Q: The target is a DUF1488 family protein from Paraburkholderia, possibly just one domain of it: MEAIIEETISEEAPRVLPDKSGVAFCITSGKTSADCVVSIRALEDWFWLPRGADTARVLTTFSDGYGRIRAVAERRVRASSGQHVYLKTDDFRSRG

The starting binder is an antibody Fv: VH: EVQLQQSGPELVKPGASVKISCKASGYLSSFVQNNWMKQSPEKSLEWIGEINPKTGKTTDNQKFKAKATLTVDKSSSTAYMQLKSLTSEDSAVYYCARVLLLYWGQGTSVTVSS VL: DIVLTQSPASLAVSLGQRATISCRASESVDSDGVSELQWYQQKPGQPPKVLIYAGDDLQSGVPARFSGSGSGTDFSLNIHPVEEDDIAMYFCQQGKKKPLTFGGGTKLEIK

Folding the sequences together gives this model.
């Protein structure tokens, strides 16, 4: 049984967007890579980010929530043929 | 600061080729996909394709497969698009974009005239 | 390919009134309950600027008088109240399926 080996990609190097509207990151899902953004509002609403937080706090919040953020992003990538995924607040409302 | 900087305008003759550059600065250089769009006068935007700046892997719109070749220089974070066998129908403004088409270059005007 | 049809192609609206732009997709652009549809504004000589992500999610820094609605195949961009700064072209764009596609555009003018 041969697993599909993904290249090392910048999954570990998220970036806060210059206008601070969200955090940009990339993921690998199967044989494809996808550019993703999670909105700052989603981090505030579902991951306890304080309003007006600085870049360091945003990245810490993203890192702490990464497992759930990535899972939602992967679901979206697998549900479409697109490689552009924008995660907004409503993408997390079904958490249970 | 300019985040995606494209090469300047091109005025060329039919049958020629041009190579348009798009240089990502700073944090944008790490992103997976560089996208290219065409906007001809009085027409909507058309997606030409995308290239992964790290691997050079492309996904092309079949409509542009014979017209456009996407490449990348990994060391400079610069994506390139070569347009070949130019005709007047290729006269347009060409854009690069990254991050879910959130960040766009300033555009490169290509004018093909006889 | 997913075809996006915008209407109207041109729209003239008095200052302070409402502008409504429609975008219809040839097939659903929804992915797991989320619409993969964006709205852009483009002023002459400038690249497009994103206004709305995912059908109805307002981009940071965009005035609240812009709003998006719809799902599946039918989407609308609303501008209320219309201001002079809103004179521009507006495009919808789907990200559900490659090739990525754009609507034909709607030109907004002030009466």
């Amino acid at each position: 049984m041969e697993a599909i080996i993904e290249e090392t990609i910048s999954e570990e190097a998220p970036r806060v967007l210059p206008d601070k509207s969200g955090v940009a990151f990339c993921i690998t899902s199967g044989k494809t890579s996808a550019d993703c953004v999670v909105s700052i509002r989603a981090l505030e609403d579902w991951f306890w980010l304080p309003r007006g937080a600085d870049t360091a706090r945003v990245l810490t919040t993203f890192s702490d929530g990464y497992g759930r953020i990535r899972a939602v992003a992967e679901r979206r990538v697998r549900a479409s043929s697109g490689q552009h995924v924008y995660l907004k607040t409503d993408d997390f409302r079904s958490r249970g | 600061e300019v985040q995606l900087q494209q090469s300047g305008p091109e005025l060329v003759k039919p049958g020629a080729s041009v190579k348009i550059s798009c240089k990502a600065s700073g944090y944008l250089s790490s992103f997976v996909q560089n996208n290219w769009m065409k906007q001809s006068p009085e027409k909507s935007l058309e997606w030409i394709g995308e290239i992964n700046p790290k691997t050079g892997k492309t996904t092309d719109n079949q409509k542009f497969k014979a017209k456009a070749t996407l490449t990348v220089d990994k060391s400079s974070s610069t994506a390139y698009m070569q347009l070949k066998s130019l005709t007047s129908e290729d006269s347009a403004v060409y854009y690069c974009a990254r991050v879910l088409l959130l960040y766009w270059g300033q555009g490169t005007s290509v004018t093909v005239s006889s | 390919d997913i075809v996006l049809t915008q209407s109207p192609a041109s729209l003239a609206v008095s200052l302070g009134q409402r502008a409504t732009i429609s975008c219809r997709a040839s097939e659903s652009v929804d992915s797991d309950g989320v619409s993969e549809l964006q709205w852009y504004q483009q002023k002459p000589g400038q690249p497009p600027k994103v206004l709305i992500y995912a059908g109805d999610d307002l981009q940071s820094g965009v005035p609240a008088r812009f709003s998006g609605s719809g799902s599946g195949t039918d989407f609308s961009l609303n501008i209320h109240p219309v201001e002079e700064d809103d004179i521009a072209m507006y495009f919808c764009q789907q990200g559900k399926k490659k090739p990525l596609t754009f609507g034909g555009g709607t030109k907004l003018e002030i009466k």

Where do they meet?

A: VH lies against the target's R15–P18 stretch and the strands bearing D35 and H84. VL covers helical R75 and R76 and the run from S80 to K88. Numbering is sequential along each chain; binder residues carry VH or VL, and the rest are the target's. Every structure and binding effect here is computed, not measured.

Q: What does VH Y103G do?

A: Predicted binding is weaker. This CDR-H3 tyrosine packs against L17 and P18, a nonpolar patch that glycine has no side chain to cover. The variant cannot be placed reliably, so that explanation is an inference.

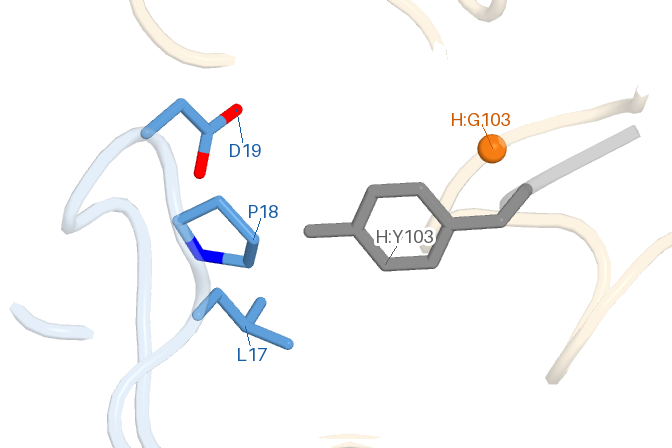
VH Y103G near target L17, P18 and D19, with the old side chain gray, the new one orange and the target blue. Here and below, any dashes link polar atoms that lie close in one sampled model; the text counts only contacts that most of the models share.

Q: And VH V32N with VH L100W?

A: The pair ranks worse. The CDR-H1 valine rests on C26 and D35, the CDR-H3 leucine on D35, V37, H84 and V85. Polar asparagine or bulky tryptophan could disturb that fit, but the modelled arrangement is too uncertain to say.

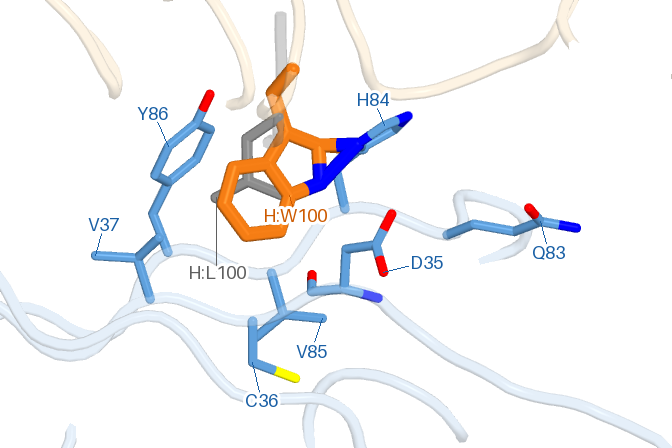
VH L100W with target D35–V37 and Q83–Y86.

Q: How does VH Y27M fare?

A: Predicted binding is essentially unchanged, so the starting design remains the current lead. In CDR-H1, methionine keeps the tyrosine's contact with P18 but lets go of R15, suggesting the ring is replaceable.

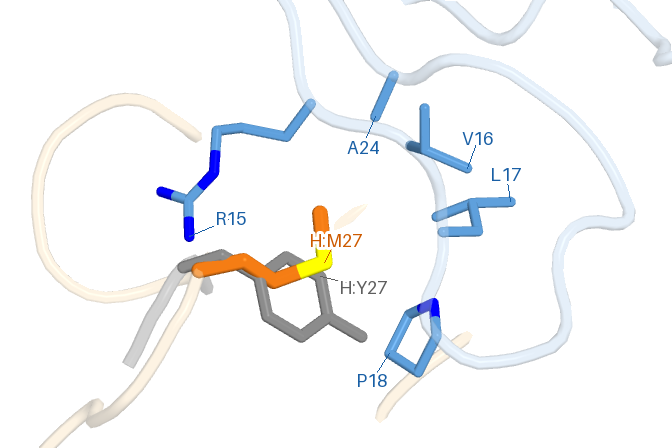
VH Y27M beside target R15–P18 and A24.

Q: What about VL D32L plus VL V34T?

A: Predicted affinity is higher, and this becomes the current lead. In CDR-L1, leucine trades the aspartate's salt bridge to R75 for packing on R75, R76 and A79; arginine's carbon stem can suit a nonpolar partner. Threonine keeps valine's contact with R76, and its hydroxyl adds a hydrogen bond to D91. Elsewhere, VH E50 gains a hydrogen bond to H84 and VH S30 loses one to R15. Neither mutation can be credited alone.

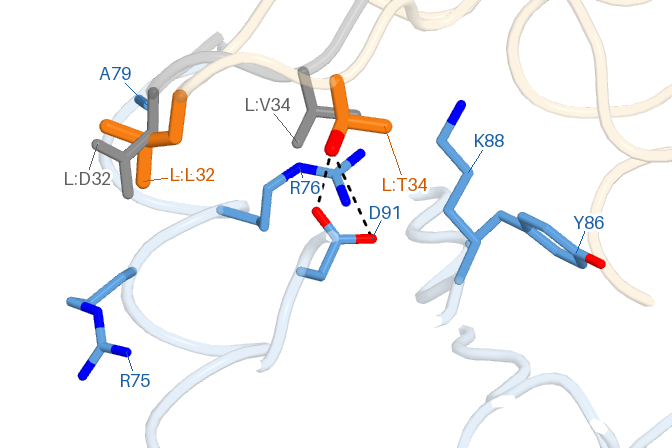
VL D32L and VL V34T among target R75, R76, A79 and D91.

Q: Take VL E36R together with VL L100N.

A: That is a poorer predicted binder. The CDR-L1 glutamate forms a salt bridge with R76, whereas arginine puts a like charge beside it. The arginine hydrogen-bonds to Q83 and the H84 backbone, and the CDR-L3 asparagine bonds to H84, which leucine only grazed. These gains apparently fail to offset the charge reversal and the loss of VH E50's bond to H84.

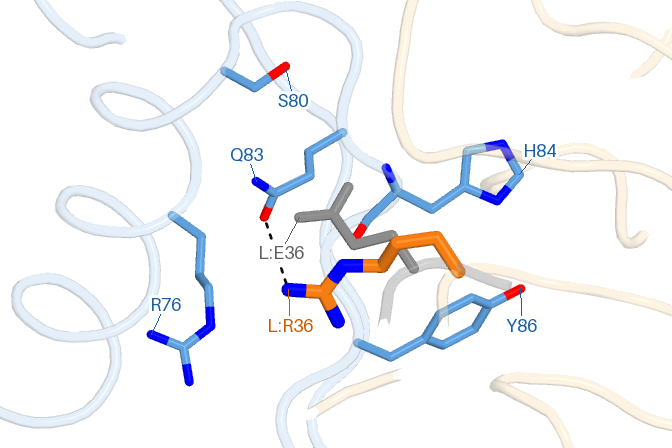
VL E36R near target R76, Q83 and H84.

Q: Suppose VH V32T is paired with VL E36K.

A: Predicted binding is reduced. Threonine sits more closely on D35 than valine does in the current lead. Lysine reaches Q83 and H84, but the R76 salt bridge goes, as does VH E50's bond to H84. Both positive replacements suggest that VL position 36 favors an acid, though each comes with another mutation.

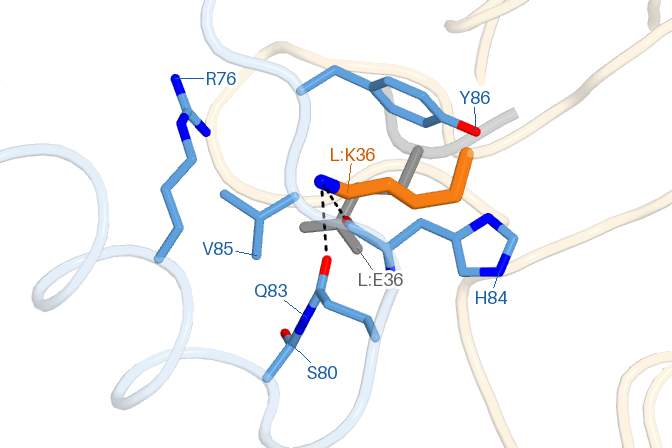
VL E36K near target R76, Q83 and H84.

Q: What happens with VH F31D?

A: It ranks worse. The CDR-H1 phenylalanine packs on R15. Aspartate forms a salt bridge there and a hydrogen bond to the A13 backbone, but also approaches negatively charged E12. Repulsion and lost nonpolar surface may outweigh the new bonds.

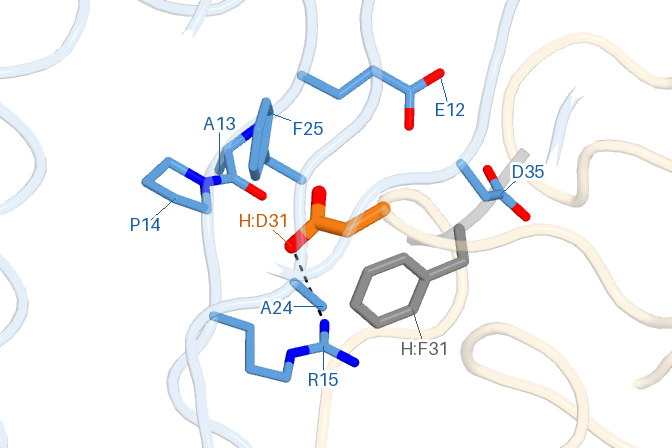
VH F31D beside target E12, A13 and R15.

Q: And VL T34G with VL G95P?

A: Predicted affinity is lower. Glycine gives up threonine's packing on R76 and D91 and its hydrogen bond to D91, and nearby VL L32 slips off A79. Proline in CDR-L3 only brushes H84, as glycine did G82, but restricts the backbone. Either mutation could be responsible.

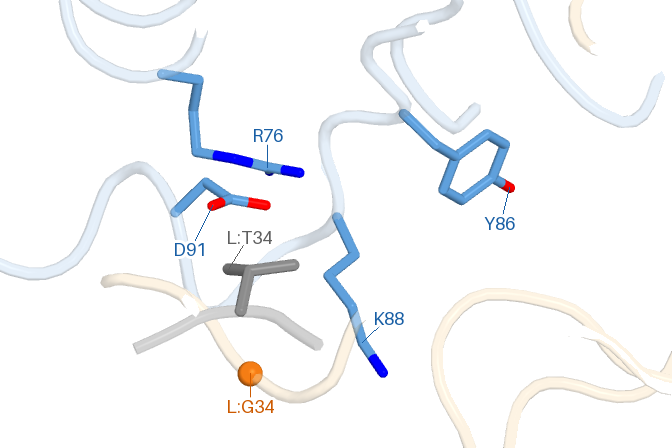
VL T34G with target R76, Y86, K88 and D91.

Q: How about VH K57Q and VL S31D?

A: Together they give weaker predicted binding. The CDR-H2 lysine hydrogen-bonds to the backbone of target K31, while glutamine finds no lasting partner. In CDR-L1, serine skims R76, A79 and S80, and aspartate gains a salt bridge and a backbone hydrogen bond with R76. That arginine already pairs with VL E36, so a second acid may add little.

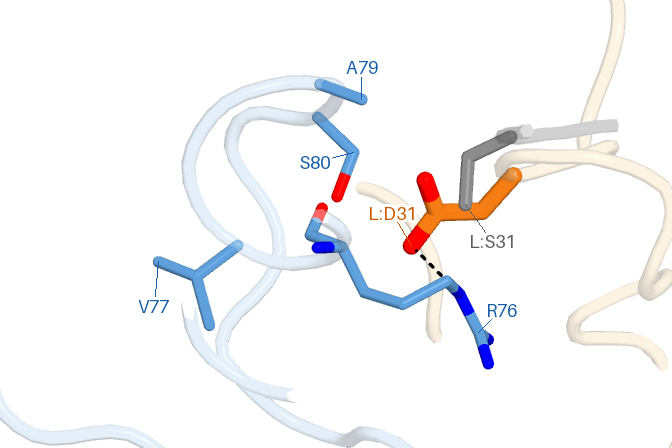
VL S31D beside target R76, A79 and S80.

Q: What comes of VH Y103L with VL Y53I?

A: The variant ranks about the same, and the current lead stays. Leucine still packs on P18, and isoleucine, in the framework, still packs on Y86. A few contacts elsewhere drop out, but sizeable aliphatic side chains seem able to stand in for both rings.

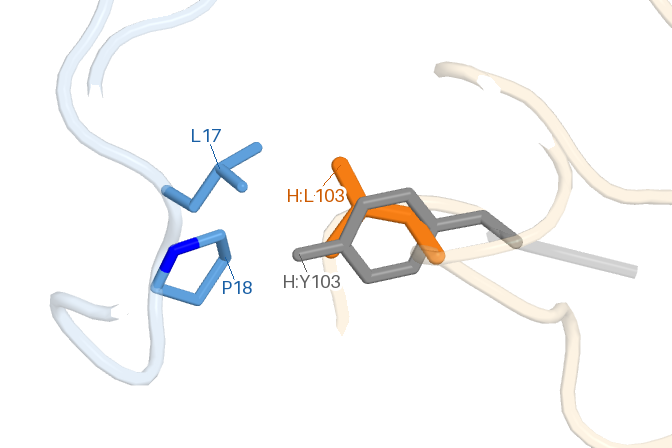
VH Y103L next to target L17 and P18.

Q: What does VL G95S do?

A: Predicted binding is far stronger, making this the current lead. Glycine lightly touches G82, and serine just as lightly touches G82 and H84, so the contacts do not explain the gain. Serine might steady CDR-L3 without proline's constraints, but that is conjecture.

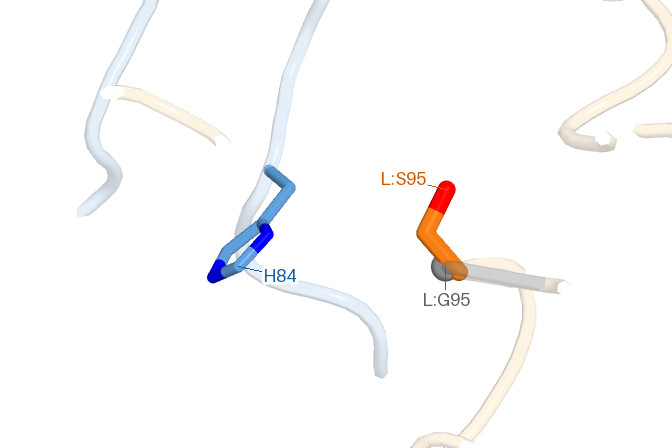
VL G95S near target H84.

Q: And VL K98N?

A: Predicted binding is improved, and the mutation joins the current lead. The CDR-L3 lysine packs on Q83 and hydrogen-bonds to it, whereas asparagine only skirts S81, G82 and Q83. VH T59 now bonds to Q83, while VL E36 loses a bond to S80. The shorter side chain may leave Q83 free for another partner.

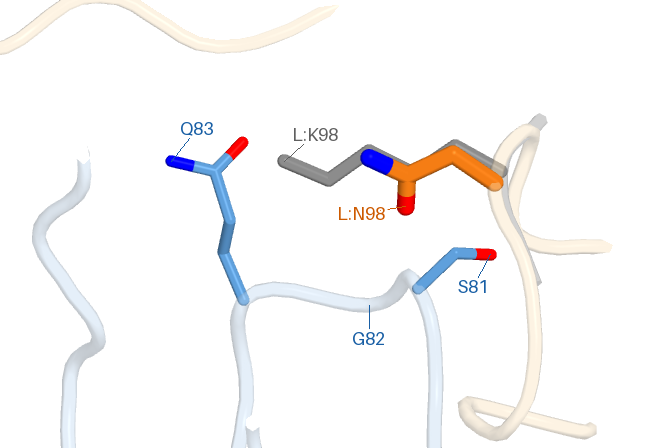
VL K98N beside target S81, G82 and Q83.

Q: How does VH F31L compare?

A: Predicted affinity is about level, so it is not carried forward. In the current lead, phenylalanine lies against E11, R15, A24 and F25; leucine packs only on E12. Given the aspartate result, nonpolar character may matter more than those particular contacts.

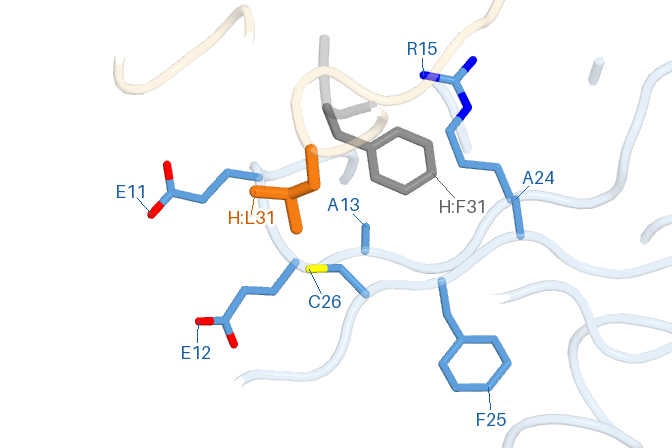
VH F31L among target E11, E12, R15, A24 and F25.

Q: What about VH Y27R with VH Y103L?

A: This is a far poorer predicted binder. VH Y27 now packs on R15, L17 and P18 and hydrogen-bonds to the R15 backbone. Arginine keeps only the R15 packing and brings positive charges together, while the leucine loses tyrosine's hold on P18. Since VH Y103L was tolerated in an earlier pairing, the arginine is the likelier cause, though the two may compound each other.

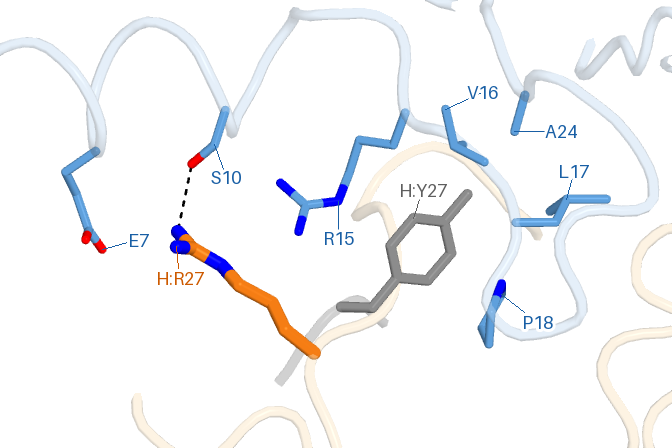
VH Y27R beside target R15–P18.

Q: And VH E50T plus VL L32I?

A: Predicted binding is reduced. In CDR-H2, the shorter threonine loses glutamate's hydrogen bond to H84, and VH L100 comes away from C36 and V85. Isoleucine touches R75 and A79 just as leucine does, which points toward the VH mutation without isolating it.

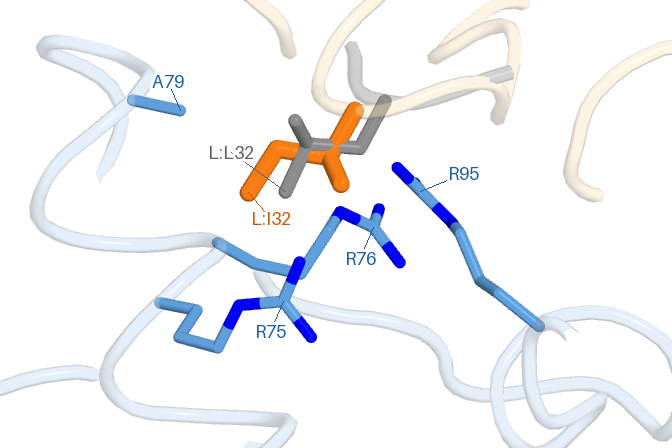
VL L32I against target R75, R76 and A79.

Q: What does VH L100I do?

A: It ranks much the same, and the current lead stands. Isoleucine keeps D35, V37, H84 and Y86 but misses C36 and V85. A similarly sized hydrophobic side chain appears sufficient on these strands.

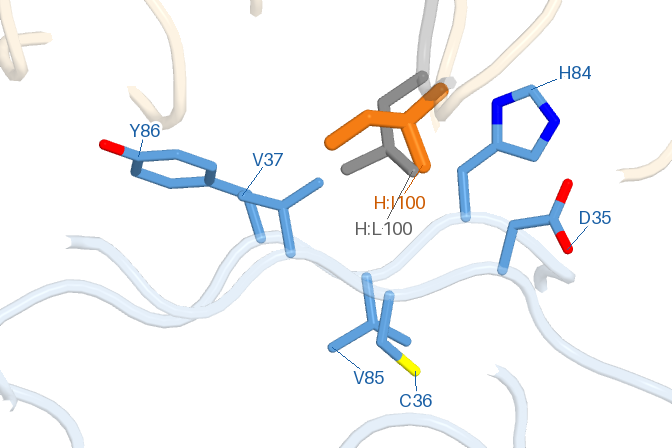
VH L100I against target D35–V37 and H84–Y86.

Q: Which design is best overall?

A: The one carrying VL D32L, V34T, G95S and K98N, with VH unaltered. It ranks far better than the start, and its interface is predicted with confidence: VH: EVQLQQSGPELVKPGASVKISCKASGYLSSFVQNNWMKQSPEKSLEWIGEINPKTGKTTDNQKFKAKATLTVDKSSSTAYMQLKSLTSEDSAVYYCARVLLLYWGQGTSVTVSS VL: DIVLTQSPASLAVSLGQRATISCRASESVDSLGTSELQWYQQKPGQPPKVLIYAGDDLQSGVPARFSGSGSGTDFSLNIHPVEEDDIAMYFCQQSKKNPLTFGGGTKLEIK

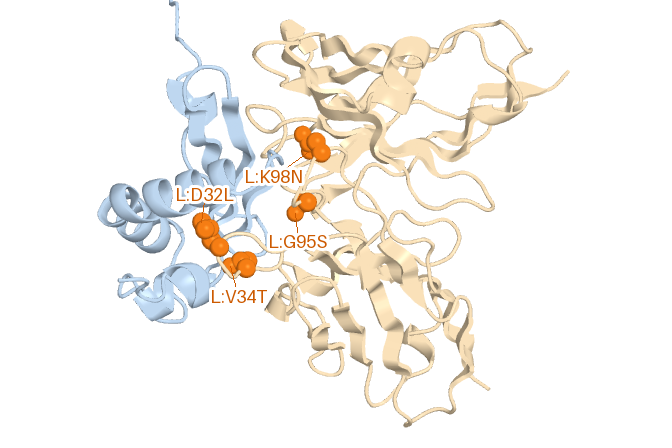
The final complex, with the target pale blue, the binder pale orange and the changed side chains as orange spheres.

Q: What does this target want from a binder?

A: The predictions favor a medium-sized hydrophobic residue at VH 100, on the strands around V37 and H84, and substantial, largely nonpolar side chains at VH 27, 31 and 103, around R15–P18. They need not all be aromatic.

At the target helices, the favored combination is leucine at VL 32, threonine at VL 34 bonding to D91, and glutamate at VL 36 pairing with R76. In CDR-L3, serine at VL 95 and asparagine at VL 98 are preferred, despite little direct contact. VH E50's bond to H84 looks worth keeping. VL D56 and D57 engage K88 and Y86, and the VL K96 backbone meets S81 and G82, though these positions are never varied.

The predictions disfavor glycine at VH 103 and aspartate at VH 31. On the evidence of paired mutations, they also argue against positive charge facing R15 or R76, tryptophan at VH 100, and glycine at VL 34 with proline at VL 95. An added salt bridge does not by itself ensure stronger predicted binding.